# Side-chain substitutions in a nanobody designed against a nucleotidyltransferase domain protein

The target is a nucleotidyltransferase domain protein from Methanoregulaceae, and the sequence used may be only one domain of it. The site spans a helical face, the neighbouring strands and nearby loops, with hydrophobic side chains lying among charged ones. All structures and binding effects described here are computed, and none has been measured.

Target sequence: MVKREVLKIVNFLEDRLKEHGLHNARLIVFGSHATGQAHKGSDIDIAIVSDEFEGKDIFERAKMTQDAEILTVRTYRVPLDIVTLSTREYREGKSAIVEYVKEGAVIPSRSPPRSSPSSI

Starting nanobody (VHH): QVQLVESGGGSVQAGGSLRLSCAASGNTSRLTNMGWFRQGPGKEREGVASIYLRFGLTYYTDSVKGRFTISQDNAKNTIYLQMNSLKPEDTAMYFCAGRARVLLEGTLGDPFFYWGRGTQVTVSS

Here is the predicted structure of the unmutated complex.
Amino acid sequence: MVKREVLKIVNFLEDRLKEHGLHNARLIVFGSHATGQAHKGSDIDIAIVSDEFEGKDIFERAKMTQDAEILTVRTYRVPLDIVTLSTREYREGKSAIVEYVKEGAVIPSRSPPRSSPSSI
Amino acid sequence: QVQLVESGGGSVQAGGSLRLSCAASGNTSRLTNMGWFRQGPGKEREGVASIYLRFGLTYYTDSVKGRFTISQDNAKNTIYLQMNSLKPEDTAMYFCAGRARVLLEGTLGDPFFYWGRGTQVTVSS
Repeated sequence: MVKREVLKIVNFLEDRLKEHGLHNARLIVFGSHATGQAHKGSDIDIAIVSDEFEGKDIFERAKMTQDAEILTVRTYRVPLDIVTLSTREYREGKSAIVEYVKEGAVIPSRSPPRSSPSSI
Repeated sequence: QVQLVESGGGSVQAGGSLRLSCAASGNTSRLTNMGWFRQGPGKEREGVASIYLRFGLTYYTDSVKGRFTISQDNAKNTIYLQMNSLKPEDTAMYFCAGRARVLLEGTLGDPFFYWGRGTQVTVSS
């Protein structure tokens, strides 16, 4: 169960991602904040899953998310650990870390996906 | 503040193998990702393989999947690129890259991205 303060931070991050051009992303909290084992000062581990990452390496993806990450860290004074996955990598990945992300807490989008009403 | 030094480049015939190394030094705790880029003659620099250092999650460009493997040795602050079944089109200068974490209080002028000087890989037919 994700605490209310973590949910607020992740919703803020989602809004900043949309403002900076990443419109169709799912955010998943994993690690200690998802299992309830977080201590004060723990990083928030977040996976950003989006079709918009397809065909891009993780440095290109970092440039797509970096401004939103900076704004969130500056506003809430909390360290974030971000991984980025395409939807295909999330769905089809077999590594232990992808399975760990799949066990995380999916944060509901506060807006429907743009231009793709049939997406699941 | 972070220095990246590549090694292991060289010449090899098509079908051969090489292993690249990239040692990070300095304030390496700031790095979240490391990876390999390459630039061939007359081509733009492209990402080849990368890794999230804490999580071990990897990425590969399609043209190297199944042939190249990125790995890390955390004790040595080093990543590797094992390159098998090399082709002439793999000929390029290979660069190590690192990405720094977003800090709570940024140091003025610190870069988010660090680059090595590169190591040449040449694959002859």

Numbering is sequential along each chain and follows no antibody scheme. Substitutions are always in the binder. Each candidate is made from, and compared with, the working design, meaning the best one so far.

## CDR2 and the target's strands

The first candidate is Y52S/L57V. The binder's Tyr52 lies against the target's Ile58 and Val83 and hydrogen-bonds to Thr84, including its backbone, while binder Leu57 touches target Ile97. Predicted affinity is lower, so the starting sequence stays. Val57 still reaches Ile97, but Ser52 has no stable contact. Serine is probably too short to fill the space the ring occupied.

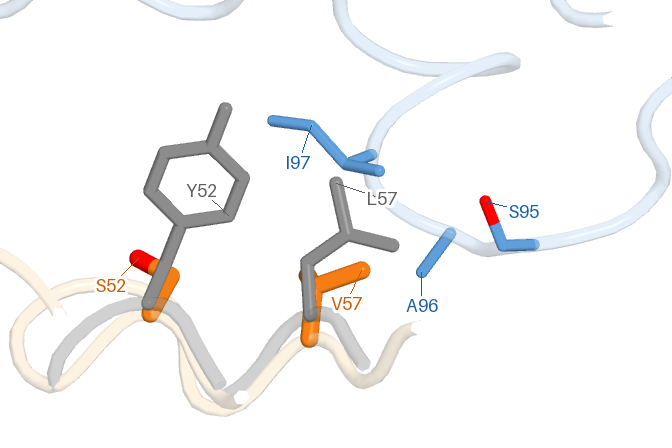
Y52S/L57V near target Ser95, Ala96 and Ile97, with the old binder overlaid on the new pose, old side chains in gray, new ones in orange and target residues in blue. Dashes in these pictures mark polar contacts in a single prediction; the discussion ignores those that don't recur across predictions.

Y52R/Y59K replaces the same tyrosine along with binder Tyr59, which rests on the target's Lys56 and Asp57. The modelled interaction gets much weaker, and the pair is dropped. Arg52 forms a salt bridge with target Asp81 and bonds to the Ile82 backbone, while binder Arg101 loses its own bridge to Asp81. Lys59 pairs with target Glu89 but sits close to the like charge of Arg61. The new ion pairs apparently cannot make up for lost aromatic packing and possible repulsion.

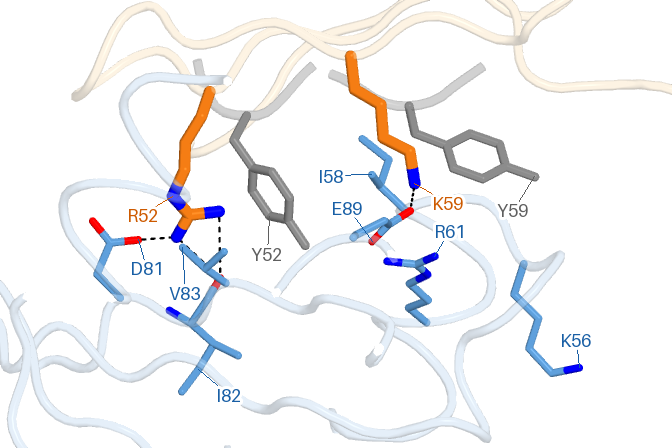
Y52R/Y59K with target residues including Lys56, Ile58, Arg61, Asp81 and Glu89.

In R54G/L57V, the change next to target Ile97 recurs with the removal of binder Arg54, which forms salt bridges with the target's Asp45 and Asp81. This combination is expected to hurt and is set aside. Gly54 makes no lasting contact, whereas Val57 touches target Ala96 as well as Ile97. Leaving the aspartates without this positive partner is the likelier cause, although L57V is never tested alone.

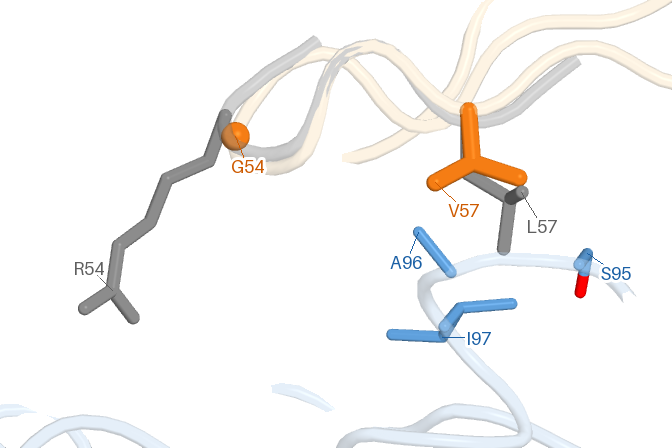
R54G/L57V near target Ser95, Ala96 and Ile97, with the old binder overlaid on the new pose.

F55Y/E105W alters binder Phe55, which contacts the target's Phe30, Asp45, Asp81, Val83 and Ile97, and Glu105 in CDR3, which pairs with target Arg77. Predicted affinity is about the same, and neither is adopted. Tyr55 keeps the hydrophobic contacts and hydrogen-bonds to Asp45. Trp105 only grazes target Arg74 and Arg77, and binder Phe112 loses touch with target Gln66. Both changes may be tolerated, or a gain may offset a loss.

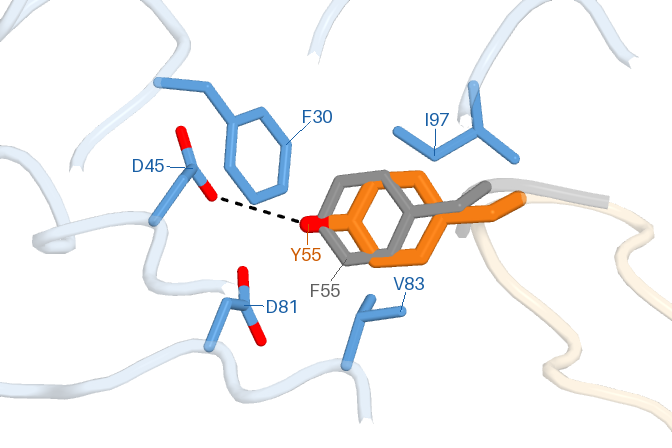
F55Y with target Phe30, Asp45, Asp81, Val83 and Ile97.

## CDR3 along the helix and adjoining loop

V102P/L104I changes binder Val102, which sits against the target's Glu69, Ile70 and Val73, and Leu104, which lies along target Arg77, Val78 and Pro79 and bonds to Arg77 through its backbone. The modelled interaction gets stronger, and this becomes the working design. Pro102 retains Glu69 and Ile70, Ile104 retains only its packing with Arg77, and binder Arg101 gains a hydrogen bond to the backbone of target Leu80. With the substituted residues touching less than before, the contacts do not readily explain the gain. Proline and a β-branched isoleucine may restrict the loop to a suitable shape, but their effects cannot be separated.

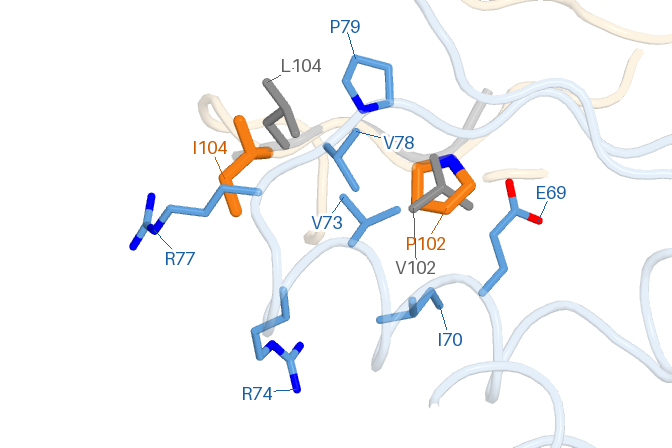
V102P/L104I with target Glu69, Ile70, Val73, Arg74 and Arg77 to Pro79.

Next comes R99Y/G106T. Binder Arg99 lies against the target's Phe59 and Ala62, hydrogen-bonds to Gln66 and forms a salt bridge with Glu69, whereas binder Gly106 has no regular partner. There is little change in predicted affinity, so the working design stands. Tyr99 keeps the nonpolar contacts without the polar ones, and the Thr106 backbone bonds to target Arg74. A positive charge at position 99 therefore seems dispensable.

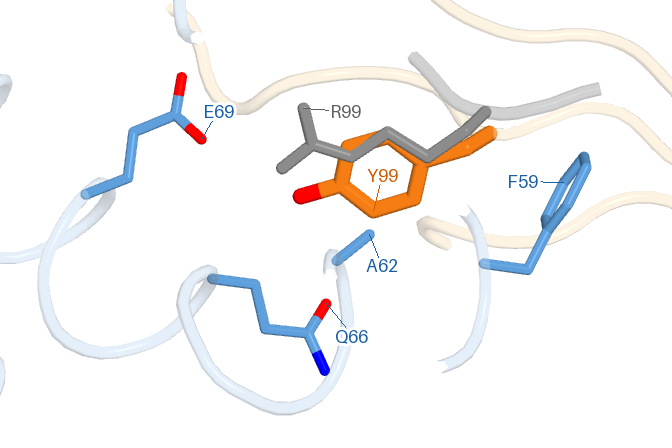
R99Y with target Phe59, Ala62, Gln66 and Glu69.

## Around target Ile58 and Phe59

I51E/R54N replaces binder Ile51, which only brushes target Ile58, and Arg54, the partner of target Asp45 and Asp81. The modelled interaction weakens, and the candidate is discarded. Glu51 finds no partner, and Asn54 offers just a hydrogen bond to Asp81. Binder Arg101 loses its bond to target Leu80, though binder Glu105 regains its bridge to target Arg77. As with glycine, a neutral residue at 54 probably serves the aspartates poorly. Position 51 usually faces a nanobody's core, so a charge there could also be costly.

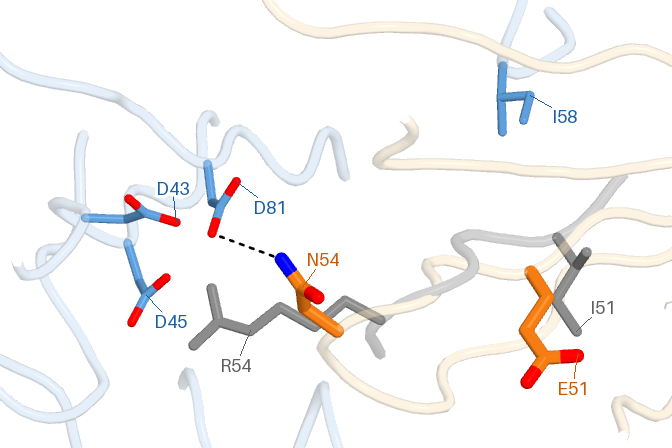
I51E/R54N with target Asp43, Asp45, Ile58 and Asp81.

N33I/R99Y again replaces the arginine spanning target Phe59, Ala62, Gln66 and Glu69, now together with Asn33 in CDR1, which touches target Ile58 and Phe59. Predicted affinity is higher, and both substitutions enter the working design. Ile33 meets the same residues with a wholly nonpolar side chain, which should suit them better than an amide. Tyr99 lies against Phe59, Ala62 and Gln66 and hydrogen-bonds to Glu69. The earlier neutral result with R99Y points toward Ile33, but the tyrosine makes different contacts here, and neither substitution is isolated.

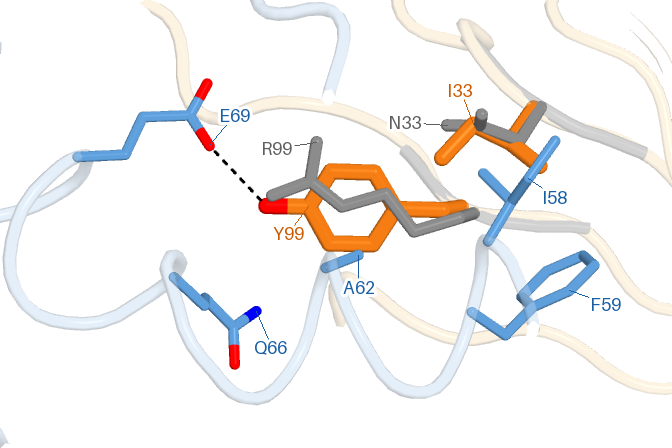
N33I/R99Y with target Ile58, Phe59, Ala62, Gln66 and Glu69.

G106T/F113M combines the contact-free binder Gly106 with Phe113, which covers the target's Phe59, Ala62 and Lys63. The modelled interaction is essentially unchanged, and the pair is not kept. Thr106 stays clear of the target, Met113 holds only Phe59, and binder Tyr99 shifts its hydrogen bond from target Glu69 to Gln66. Hydrophobic contact with Phe59 may be enough at position 113.

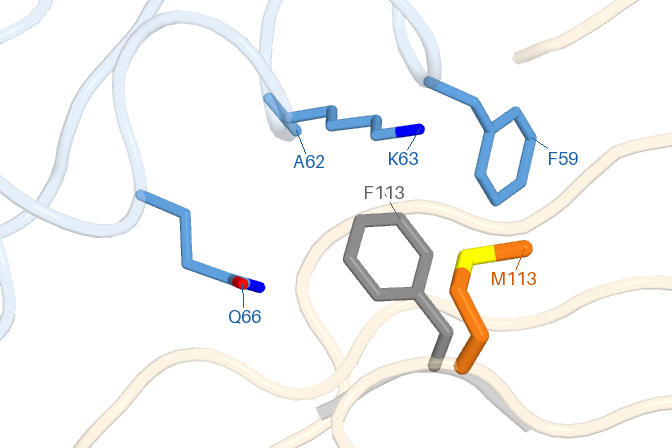
F113M with target Phe59, Ala62, Lys63 and Gln66.

In G35P/G98H, the binder gives up Gly35 and Gly98, each in marginal contact with target Phe59. The pair is expected to hurt substantially, and both glycines stay. Pro35 presses against Phe59, while His98 makes no stable contact. The binder's Ile33 and Ser50 lose Phe59, and its Phe113 loses target Ala62. The glycines likely leave room for the target's ring or permit a backbone shape that larger residues disturb. Either substitution could be responsible.

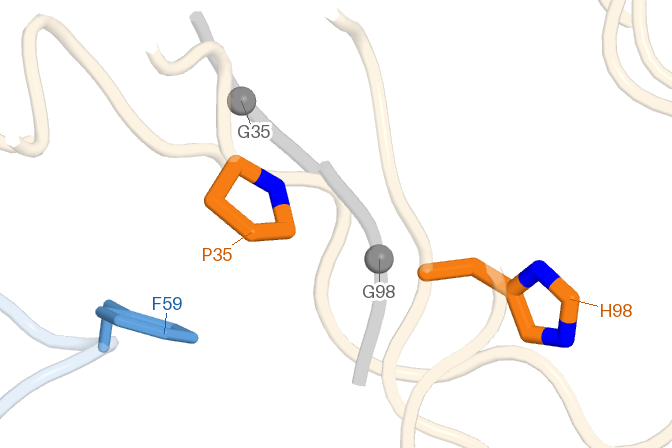
G35P/G98H with target Phe59.

## The CDR3 tip near target Pro79

L103G/G106T removes the side chain of binder Leu103, which rests on target Pro79, and adds one at the unengaged Gly106. Predicted affinity holds level, leaving the working design as it is. Gly103 merely skims target Val73, Thr106 has no steady partner, and binder Arg101 picks up a salt bridge with target Asp81. The leucine's contact may be peripheral, or the bridge may compensate for it.

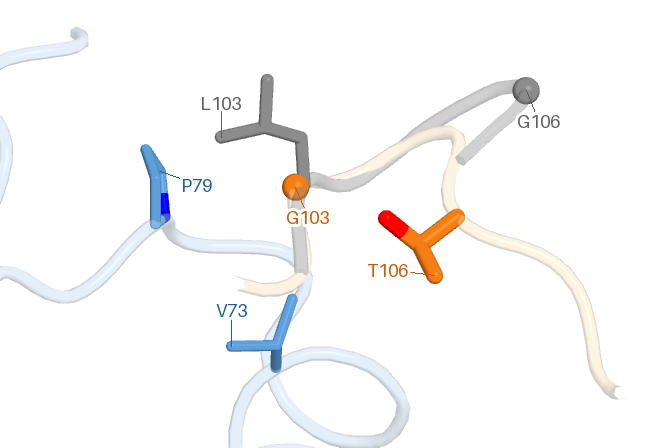
L103G/G106T with target Val73 and Pro79.

L103G/I104R takes the same leucine away from Pro79 and replaces binder Ile104, which contacts target Arg77 and Val78. This is expected neither to help nor to hurt, and it is not carried forward. Gly103 makes only glancing contacts, while Arg104 touches Pro79 and bonds to the backbones of target Gly41 and Arg77. Binder Arg30 takes over from Arg101 as the partner of target Asp43 and Leu80. This edge of the interface seems able to rearrange at little net cost.

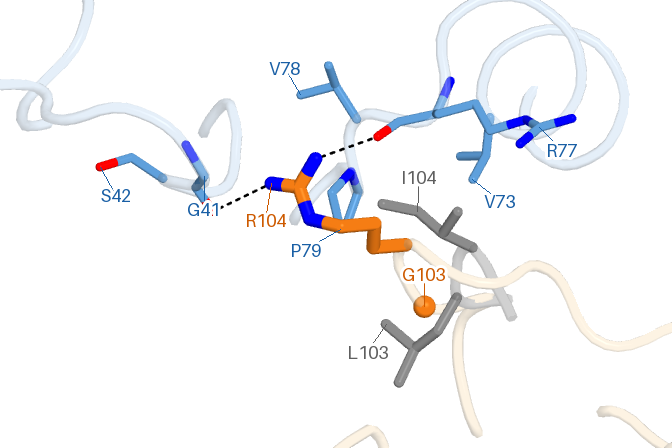
L103G/I104R with target Gly41, Ser42, Val73 and Arg77 to Pro79.

## Aromatic positions in CDR2 and CDR3

F112L/F113W changes binder Phe112, set against the target's Gln66 and Ile70, and Phe113, set against its Phe59, Ala62 and Lys63. No clear difference in predicted affinity results, so the phenylalanines remain. Both replacements preserve these contacts, and Trp113 adds a hydrogen bond to Gln66. This helical surface appears to accept hydrophobic side chains of different sizes.

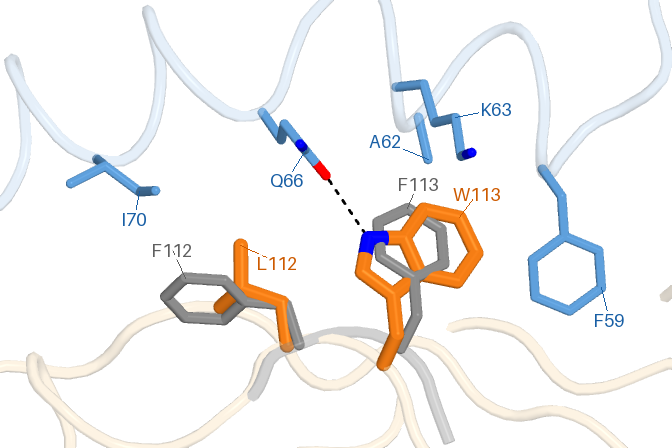
F112L/F113W with target Phe59, Ala62, Lys63, Gln66 and Ile70.

Y52F/L108Y removes the hydroxyl from binder Tyr52, which contacts target Ile58 and Val83 and bonds to Thr84, and replaces binder Leu108, which touches target Arg74. The modelled interaction is about as strong as before, and the working design is retained. Phe52 lies against Ile58, Val83 and Thr84 without hydrogen bonding, Tyr108 loses contact, and binder Arg101 gains a bridge to target Asp81. Set beside the serine and arginine variants, this suggests that the ring at 52 matters more than its hydroxyl.

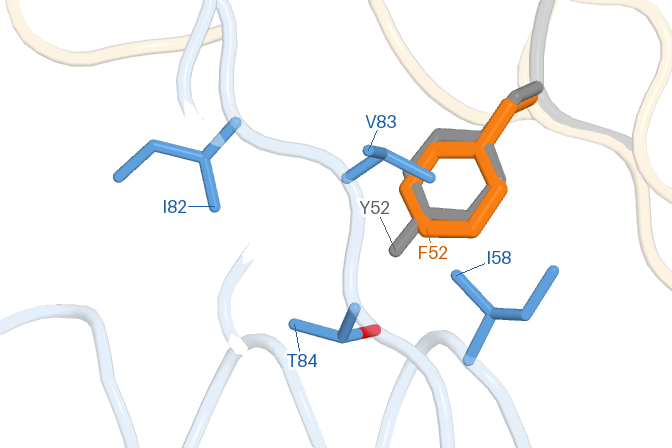
Y52F with target Ile58, Ile82, Val83 and Thr84.

Y52Q/Y99L replaces binder Tyr52, beside target Ile58, Val83 and Thr84, and Tyr99, which spans target Phe59, Ala62, Gln66 and Glu69. Predicted affinity is lower, and both tyrosines are kept. Gln52 only brushes the target, while Leu99 holds Phe59 and Ala62 but lacks the contacts with Gln66 and Glu69. Either loss could contribute, though every candidate lacking an aromatic ring at 52 fares worse.

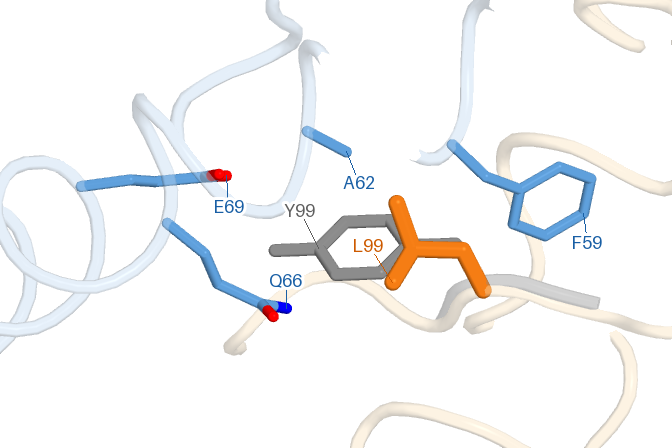
Y99L with target Phe59, Ala62, Gln66 and Glu69.

## The complete interface

The best design overall carries N33I/R99Y/V102P/L104I. Its predicted affinity is much higher than that of the starting nanobody, and its interface is modelled with confidence.

Final sequence: QVQLVESGGGSVQAGGSLRLSCAASGNTSRLTIMGWFRQGPGKEREGVASIYLRFGLTYYTDSVKGRFTISQDNAKNTIYLQMNSLKPEDTAMYFCAGYARPLIEGTLGDPFFYWGRGTQVTVSS

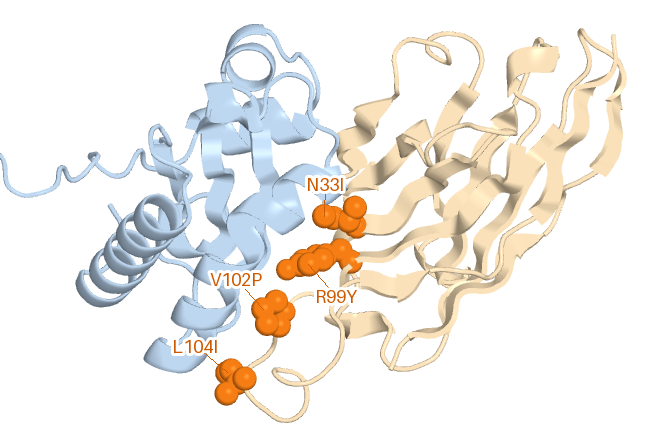
The final complex, with the target in pale blue, the binder in pale orange and side chains that differ from the start as orange spheres.

Because substitutions come in pairs, preferences at single positions are inferences. The predictions favor a close, largely nonpolar fit around the target's Ile58 and Phe59, with the binder's Ile33 against both and glycines left at 35 and 98. Binder position 99 suits a side chain such as tyrosine that touches Phe59 and also reaches target Gln66 or Glu69.

In CDR2, they favor an aromatic ring at 52 against target Ile58 and Val83, and arginine at 54 facing target Asp45 and Asp81. Either phenylalanine or tyrosine serves at 55, and Tyr59 is best retained. In CDR3, they favor Pro102 with Ile104 along the target's helix and loop, and hydrophobic residues at 112 and 113. Binder positions 103, 105, 106 and 108 appear permissive.

The changes to avoid, according to the predictions, are replacing the ring at 52 with a polar or charged group, neutralizing position 54, and substituting the glycines beside target Phe59 together. Glutamate at 51 and lysine at 59, near target Arg61, are also suspect. An added hydrogen bond or salt bridge does not in itself ensure higher predicted affinity.